Client: My target is RcnR from the Parcubacteria group, a transcriptional repressor involved in nickel and cobalt homeostasis. Its sequence is: MENKKKSCPEKLLNRVSRIEGQVRGLKKMLESGSGDCNKVIAQVLAVREAVASLGAEILQEELVCKISDRKKIDEKQILKLLKMR

The starting minibinder, 65 residues long, is: SLRRFLARILRELRRSFRRRAERVVRIAAELGVPDPDGVAARLSASQNRILNDFESRIASALRRS

Predicted complex (target, then binder):
Amino acid sequence: MENKKKSCPEKLLNRVSRIEGQVRGLKKMLESGSGDCNKVIAQVLAVREAVASLGAEILQEELVCKISDRKKIDEKQILKLLKMR
Amino acid sequence: SLRRFLARILRELRRSFRRRAERVVRIAAELGVPDPDGVAARLSASQNRILNDFESRIASALRRS
């Protein structure tokens, strides 16, 4: 168990790396000028879905950590974050 | 109670994921992106994996606490 020096699971970092790749692909489409509008929009939708999923996974890790450590959960803040999705 | 709150959170996440998936599939079909059935299948699989993992981890954490 990695203690106090890790705050994010490696799973979350892997998802961030995938999002970086998707955004880099979008940048290349725009730089080349070869992507049609529909393909660019589809890639934007894919990035949006990946970021939303990352948000849900971060919320999940926060809740699991608080429960495991018997820490208090700010329910109003969690519900507010959930509604922003 | 904590259990009721977490059950509400899971229910809201499932509802939010379903609404988002429906919107993405509708927009993808409207735009004519390739392989719309594949888009729907990948999205559903990804969402189910996240939601099932969340439910399992919460249940385990509650048993330990």

What site does it cover?

Consultant: The binder lays two helices across a mostly helical surface. Helix 1 runs from the target's hydrophobic I78, L79 and L82, past its charged E49 and R48, to its L45 and I41. Helix 2 meets target Q60, E61, L63, V64 and I67. All structures and outcomes here are predictions, with no measured affinity behind them. Each design is compared with the best so far, called the template.

Client: What does R64N do?

Consultant: Predicted affinity stays about the same. Near the end of helix 2, binder R64 only grazes target S68 and R70. The asparagine makes a backbone hydrogen bond with R70, and binder L6 reaches target L63, but without evident benefit. The starting sequence remains the template.

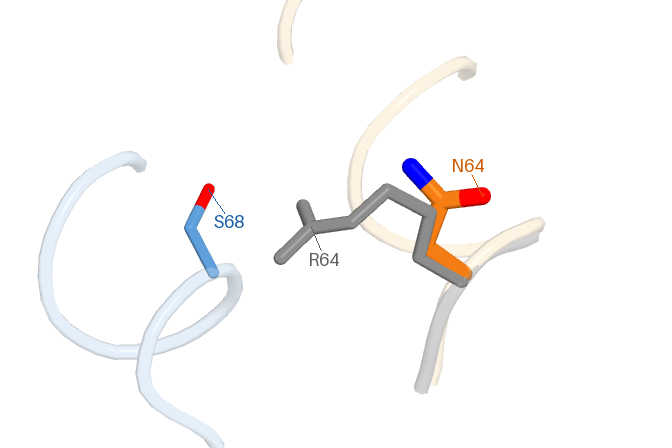
R64N is shown near target S68, with the old side chain gray, the new one orange and the target's residues blue. Throughout, dashed lines are the polar contacts of just the one model drawn; the discussion ignores those that don't recur across predictions.

Client: What about A28M/D53R?

Consultant: This design is predicted to bind better and becomes the template. In helix 1, A28 has no steady partner, whereas the longer methionine reaches target A42 and L45. In helix 2, D53R exchanges a salt bridge with target K11 for one with target E61 and keeps its hydrogen bond to Q60, although it puts positive charge near target K11 and R15. Either the added hydrophobic contact or the new charge pairing could be responsible.

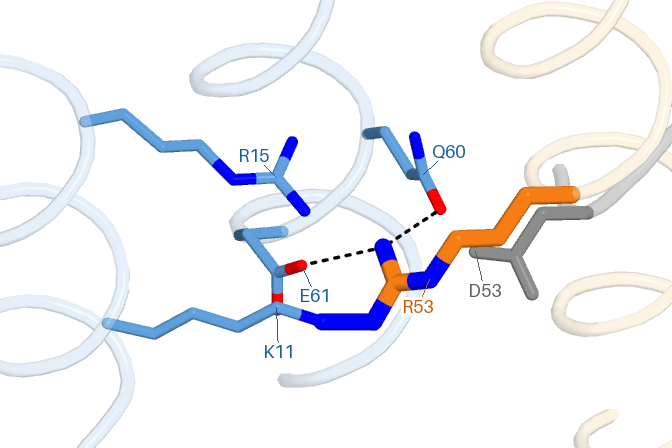
D53R is shown among target K11, R15, Q60 and E61.

Client: How does F54H fare?

Consultant: Predicted affinity decreases sharply, so F54 stays. This helix 2 ring rests against target Q60 and L63. With histidine, the binder cannot be placed reliably, leaving its new contacts unknown. A smaller, more polar ring is probably a poor partner for the target's leucine.

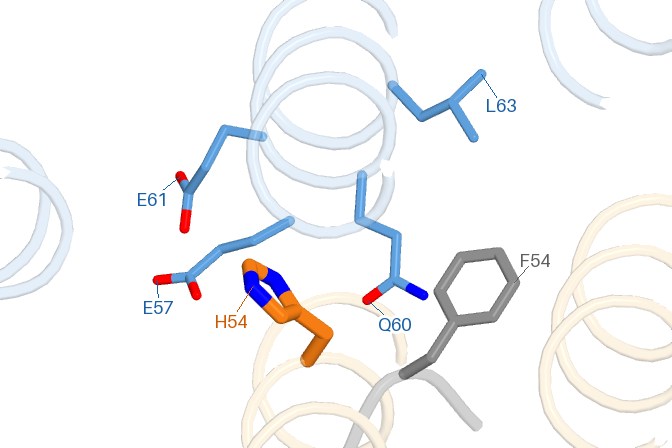
F54H is shown with target E57, Q60, E61 and L63.

Client: And L62R?

Consultant: It is predicted to bind far worse and is dropped. Binder L62, late in helix 2, lies against target I67, while the arginine version has no dependable bound structure. The likely difficulty is a charged group where the target offers a hydrocarbon side chain.

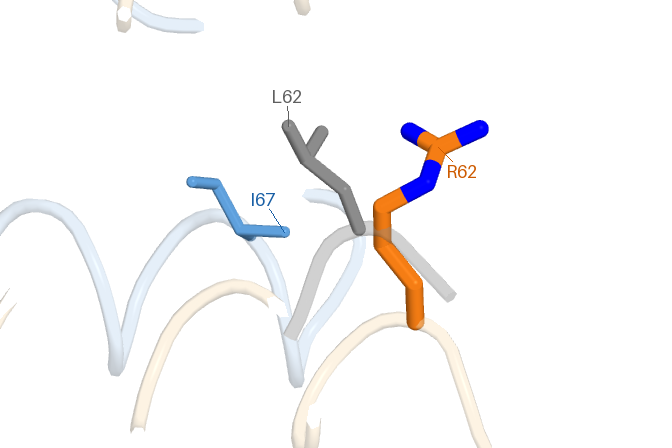
L62R is shown beside target I67.

Client: What happens with R8L/L31T/I58F?

Consultant: Predicted affinity decreases, and the template stands. In helix 1, R8 contacts target L79, and L31 contacts target N38 and I41, with a backbone hydrogen bond to N38. In helix 2, I58 meets target L63 and I67. The new arrangement is uncertain. Phenylalanine might crowd its patch, or threonine might disturb the end of helix 1, but no single change can be blamed.

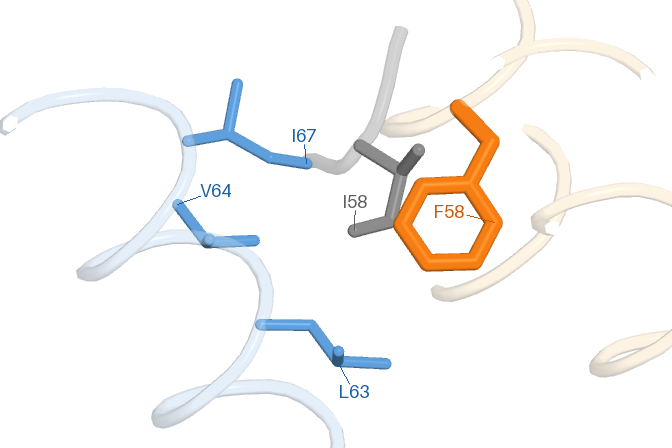
I58F is shown with target L63, V64 and I67.

Client: What comes of R20N/F54P/A61K?

Consultant: The design is predicted to bind much worse, so none of it is kept. Binder R20 forms a salt bridge with target E49 and touches A52, binder F54 meets target Q60 and L63, and binder A61 sits against target I67. No trustworthy complex emerges with the replacements. Each is a plausible cause: asparagine removes the charge, proline tends to break a helix, and lysine brings charge to a hydrophobic contact.

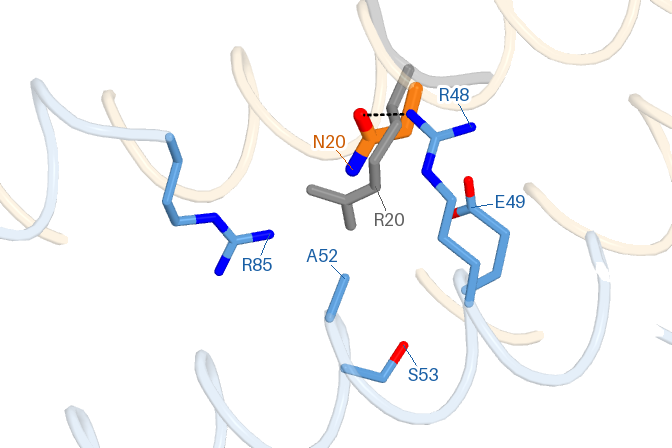
R20N is shown with target R48, E49, A52, S53 and R85.

Client: What about I9N alone?

Consultant: There is a large decrease in predicted affinity, and I9 is retained. From helix 1 it contacts target I78. Where the asparagine version would sit is unclear, but an amide on this hydrophobic patch would probably give up water without finding hydrogen bond partners.

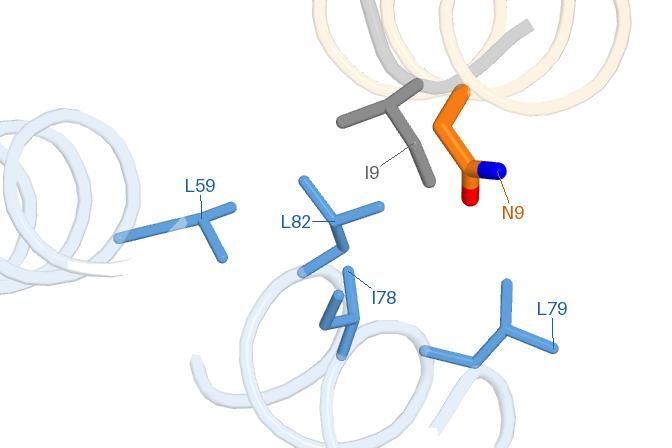
I9N is shown with target L59, I78, L79 and L82.

Client: And L13F/R20Y/I58T?

Consultant: Predicted affinity decreases steeply, leaving the template as it is. Binder L13 ordinarily touches target L82 and R85, binder R20 pairs with target E49, and binder I58 covers target L63 and I67. The new contacts cannot be assigned with confidence. Tyrosine cannot keep the salt bridge, phenylalanine adds bulk and threonine offers less hydrophobic surface, so any of them may contribute.

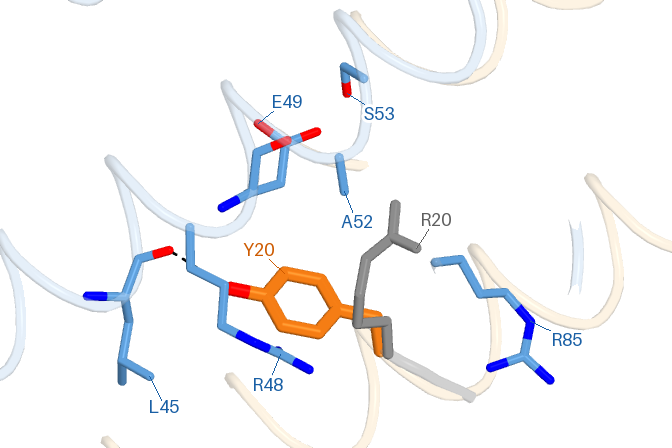
R20Y is shown with target L45, R48, E49, A52, S53 and R85.

Client: What does V24N do?

Consultant: The modelled interface improves, making this the template. V24 in helix 1 has no lasting target contact, but asparagine lies against target L45 and hydrogen bonds to E49. An amide probably suits this position because a carboxylate is within reach. Other contacts shift too: binder I9 gains target L82, binder F17 gains target A52, and the backbone hydrogen bond to target N38 passes from binder L31 to G32. Binder I27 and M28 lose target L45 and A42, respectively.

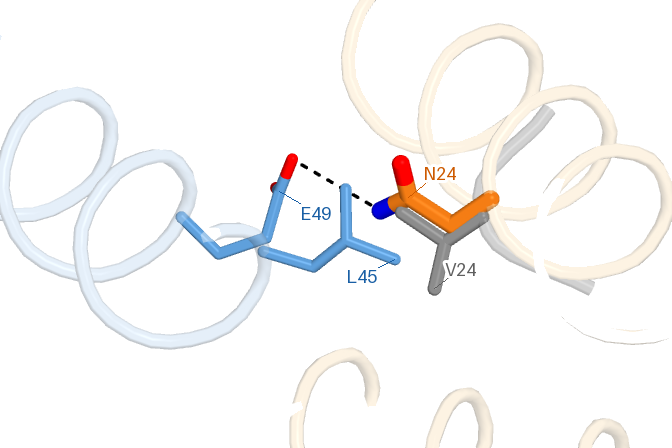
V24N is shown beside target L45 and E49.

Client: How about E12R/I50V/L62I?

Consultant: The modelled interface deteriorates greatly, and the design is set aside. Binder R12 engages target L82 more than the glutamate does. In helix 2, I50 contacts target S53 and E57, while the smaller valine keeps E57, loses S53 and adds a backbone hydrogen bond to Q60. Position 62 only brushes target I67 either way. Elsewhere, binder N24 loses target L45, and binder R53 approaches the like charge of target R15. Those shifts may matter, but the changes cannot be separated.

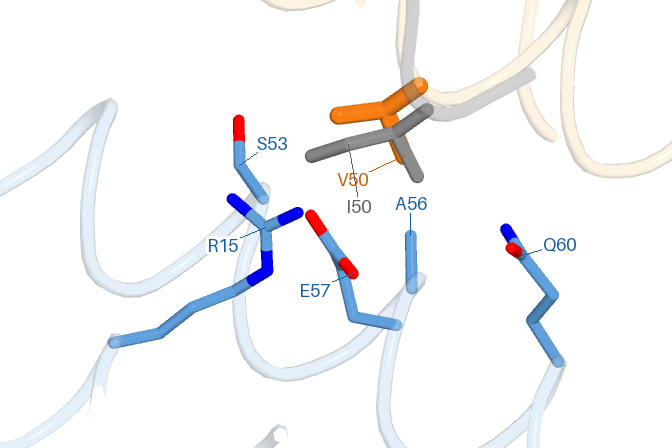
I50V is shown with target R15, S53, A56, E57 and Q60.

Client: What does the charge reversal R19E do?

Consultant: Predicted affinity is essentially unchanged, so the template keeps R19. Neither side chain at this helix 1 position holds on to the target. Binder I58 and L62 pick up target L63 and I67, respectively, with no clear effect.

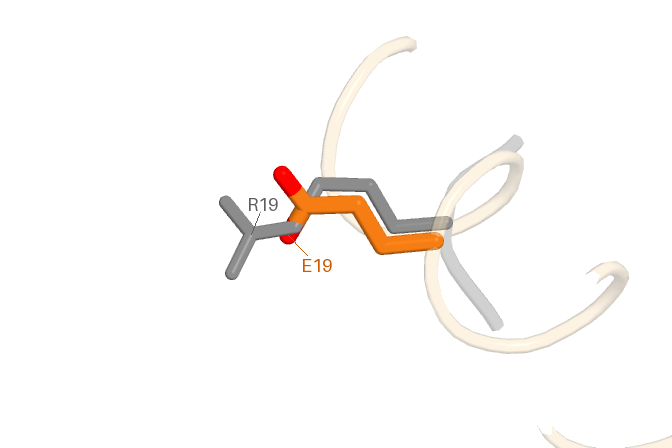
R19E is shown with no target residue near enough to draw.

Client: And A61G?

Consultant: It is predicted to bind worse, and alanine stays. The alanine's methyl group touches target I67, whereas glycine makes no steady contact. Binder L2 gains I67, but along helix 2, I50 loses target E57, F54 loses target L63, and R57 loses its hydrogen bond to target Q60. Besides removing a contact, flexible glycine may loosen the helix.

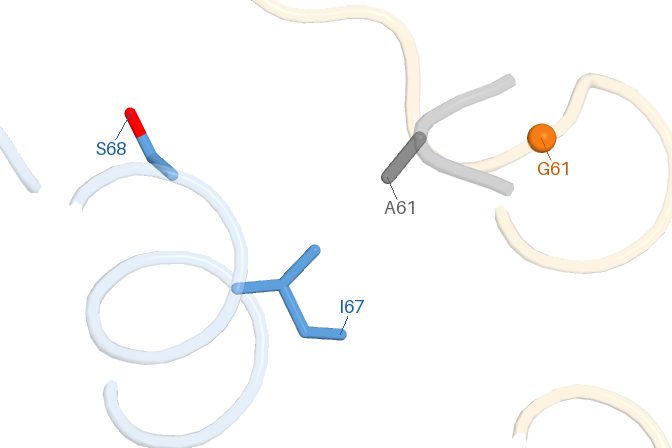
A61G is shown near target I67 and S68.

Client: What happens with V33L/Q47M?

Consultant: The modelled interface deteriorates severely, so neither change carries forward. In the binder's loop, V33 touches target N38 and I41, and leucine keeps only N38. In helix 2, Q47 hydrogen bonds to target E49, while methionine finds no stable partner. Binder F17 and N24 also lose target A52 and L45, respectively. The missing polar bond, a poorer loop fit or both could explain it.

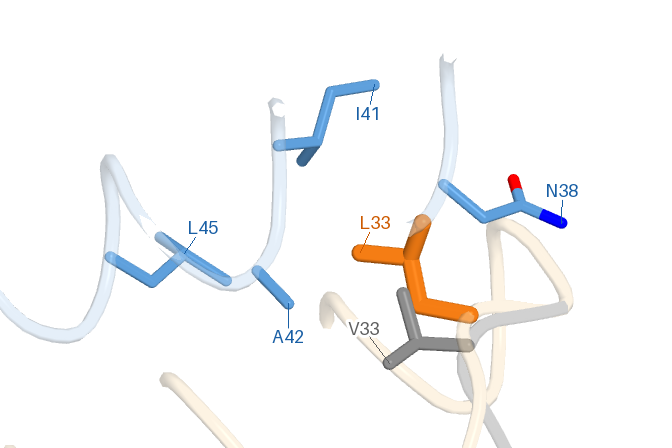
V33L is shown with target N38, I41, A42 and L45.

Client: What about S16N/R19E/L31A?

Consultant: Predicted affinity increases, and these helix 1 changes all enter the template. Binder S16 hardly reaches target R85, but the longer asparagine rests against it and hydrogen bonds both to it and to the backbone of target L82. Binder E19 now forms a salt bridge with R85, and A31 keeps the leucine's contact with target I41. Binder I27 regains target L45, though the loop gives up some contact. Since R19E alone makes no difference, the gain probably needs at least one of its companions.

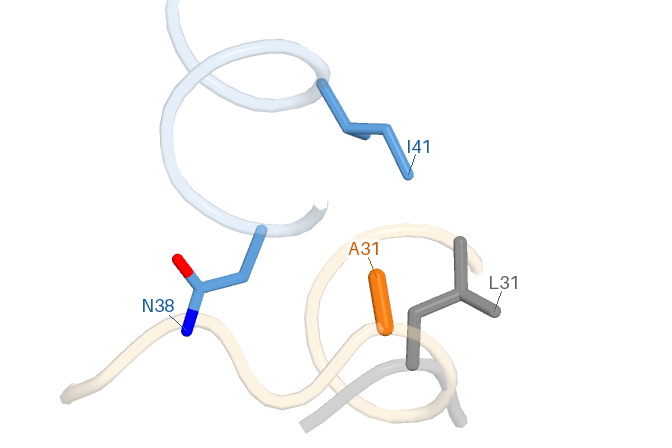
L31A is shown beside target N38 and I41.

Client: How does R11P/I58V/L62I fare?

Consultant: This design is predicted to bind far worse and is discarded. Binder position 11 has no steady target contact before or after, and positions 58 and 62 stay only lightly engaged around target V64 and I67. However, binder I9 loses target I78, and binder E19 loses its salt bridge with target R85. Proline distorting helix 1 would fit those losses, though the helix 2 changes may also contribute.

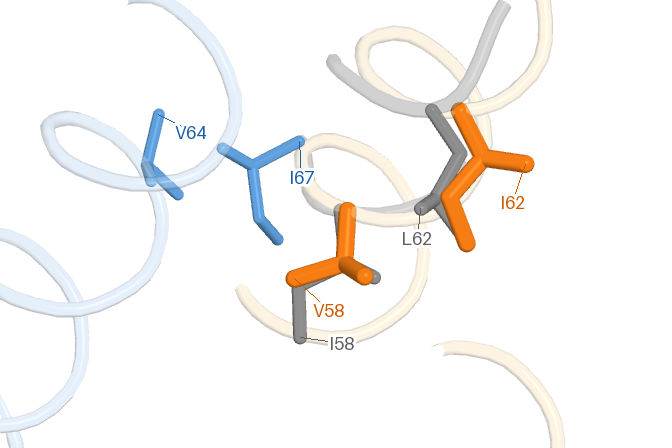
I58V and L62I are shown with target V64 and I67.

Client: What does L43T do?

Consultant: The modelled interface improves, and T43 joins the template. In helix 2, L43 contacts target A46 and E49. Threonine keeps only E49, while binder E12 gains target L82 and binder Q47 loses a hydrogen bond to the backbone of target E49. A smaller, polar neighbor may suit that glutamate, but the contacts do not really explain the gain.

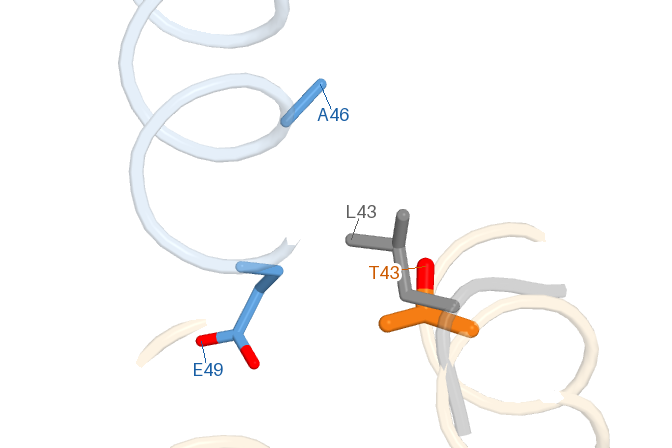
L43T is shown beside target A46 and E49.

Client: And S65A?

Consultant: Predicted affinity holds about level, so serine stays. At the binder's C terminus, either residue only skims target I67 and R70, which suggests the hydroxyl contributes little.

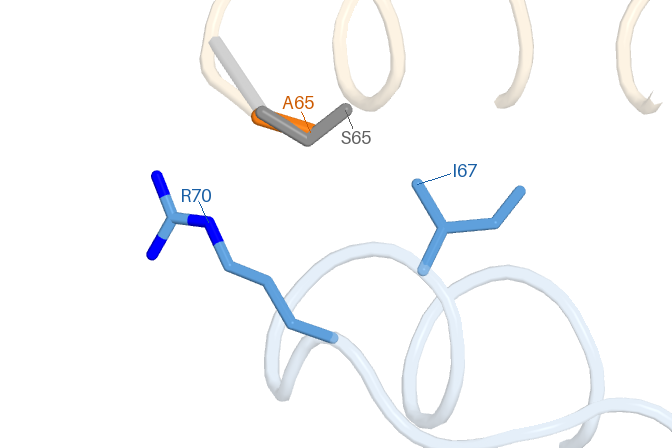
S65A is shown near target I67 and R70.

Client: What about F5L/R23E/S65A?

Consultant: It is predicted to bind about as well as the template, which is kept. Early in helix 1, F5 spans target E75, I78 and L79, whereas leucine reaches only E75. R23E removes a positive charge near target R48 and R85, but the glutamate scarcely meets them. Binder A65 adds a backbone hydrogen bond to target R70. These effects may be small or may cancel.

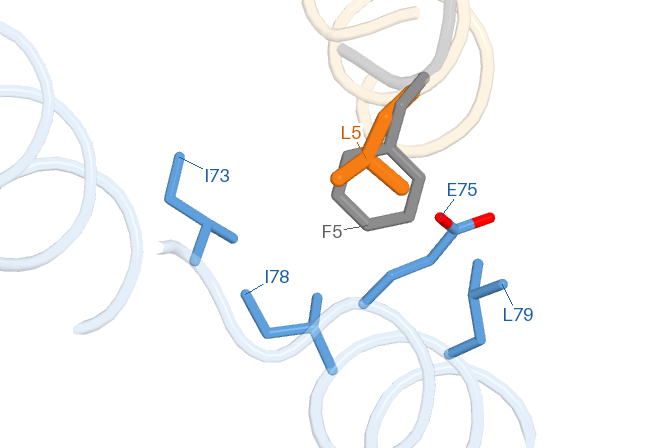
F5L, from the combined design, is shown with target I73, E75, I78 and L79.

Client: And F5L by itself?

Consultant: Again predicted affinity barely moves, and F5 stays. Leucine touches target I73 and E75, giving up I78 and L79. Binder L6 shifts from target L63 to I67, while binder I9 takes up L63. This rearrangement of hydrophobic neighbors may compensate for the missing ring.

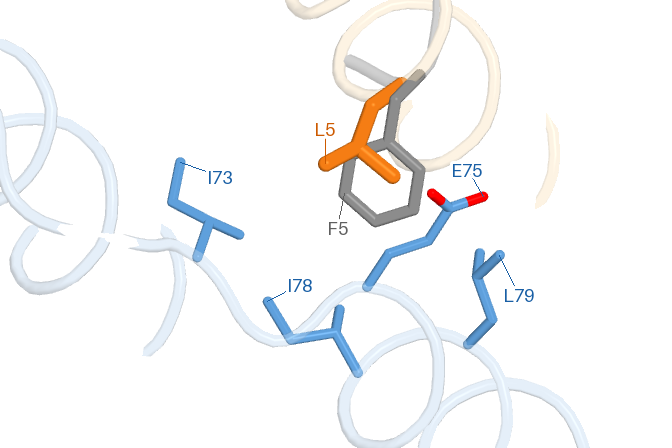
F5L alone is shown with target I73, E75, I78 and L79.

Client: Which design is best overall?

Consultant: The template carrying S16N/R19E/V24N/A28M/L31A/L43T/D53R. It is predicted to bind far better than the start, and its interface is modelled with confidence. Its sequence is: SLRRFLARILRELRRNFRERAERNVRIMAEAGVPDPDGVAARTSASQNRILNRFESRIASALRRS

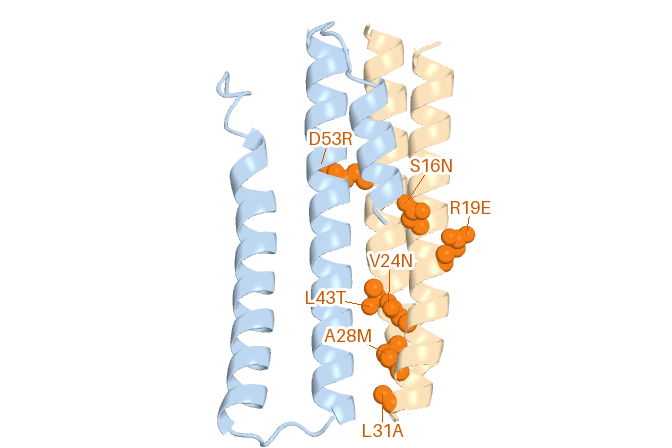
The whole final complex is shown with the target pale blue, the binder pale orange and the side chains that differ from the start as orange spheres.

Client: So what does this target want from a binder?

Consultant: The predictions favor hydrophobic side chains on its hydrophobic patches: binder I9 against target I78 and L82, binder F54 against target L59 and L63, and binder A61 and L62 against target I67. Single changes support each of those binder positions, while position 5 accepts either phenylalanine or leucine.

Around target E49 they favor polar residues, with binder N24 and T43 each helping individually, alongside the salt bridge from R20 and the hydrogen bond from Q47. Binder N16 and E19 near target L82 and R85, binder M28 on target L45, and binder A31 and R53 are supported only in combinations.

They argue against polar or charged replacements like I9N, F54H and L62R, and against glycine at binder position 61. More tentatively, they disfavor prolines within the helices and replacing binder R20, Q47 or I58. A new polar group fares best where the target has a polar partner nearby and no important hydrophobic contact is sacrificed.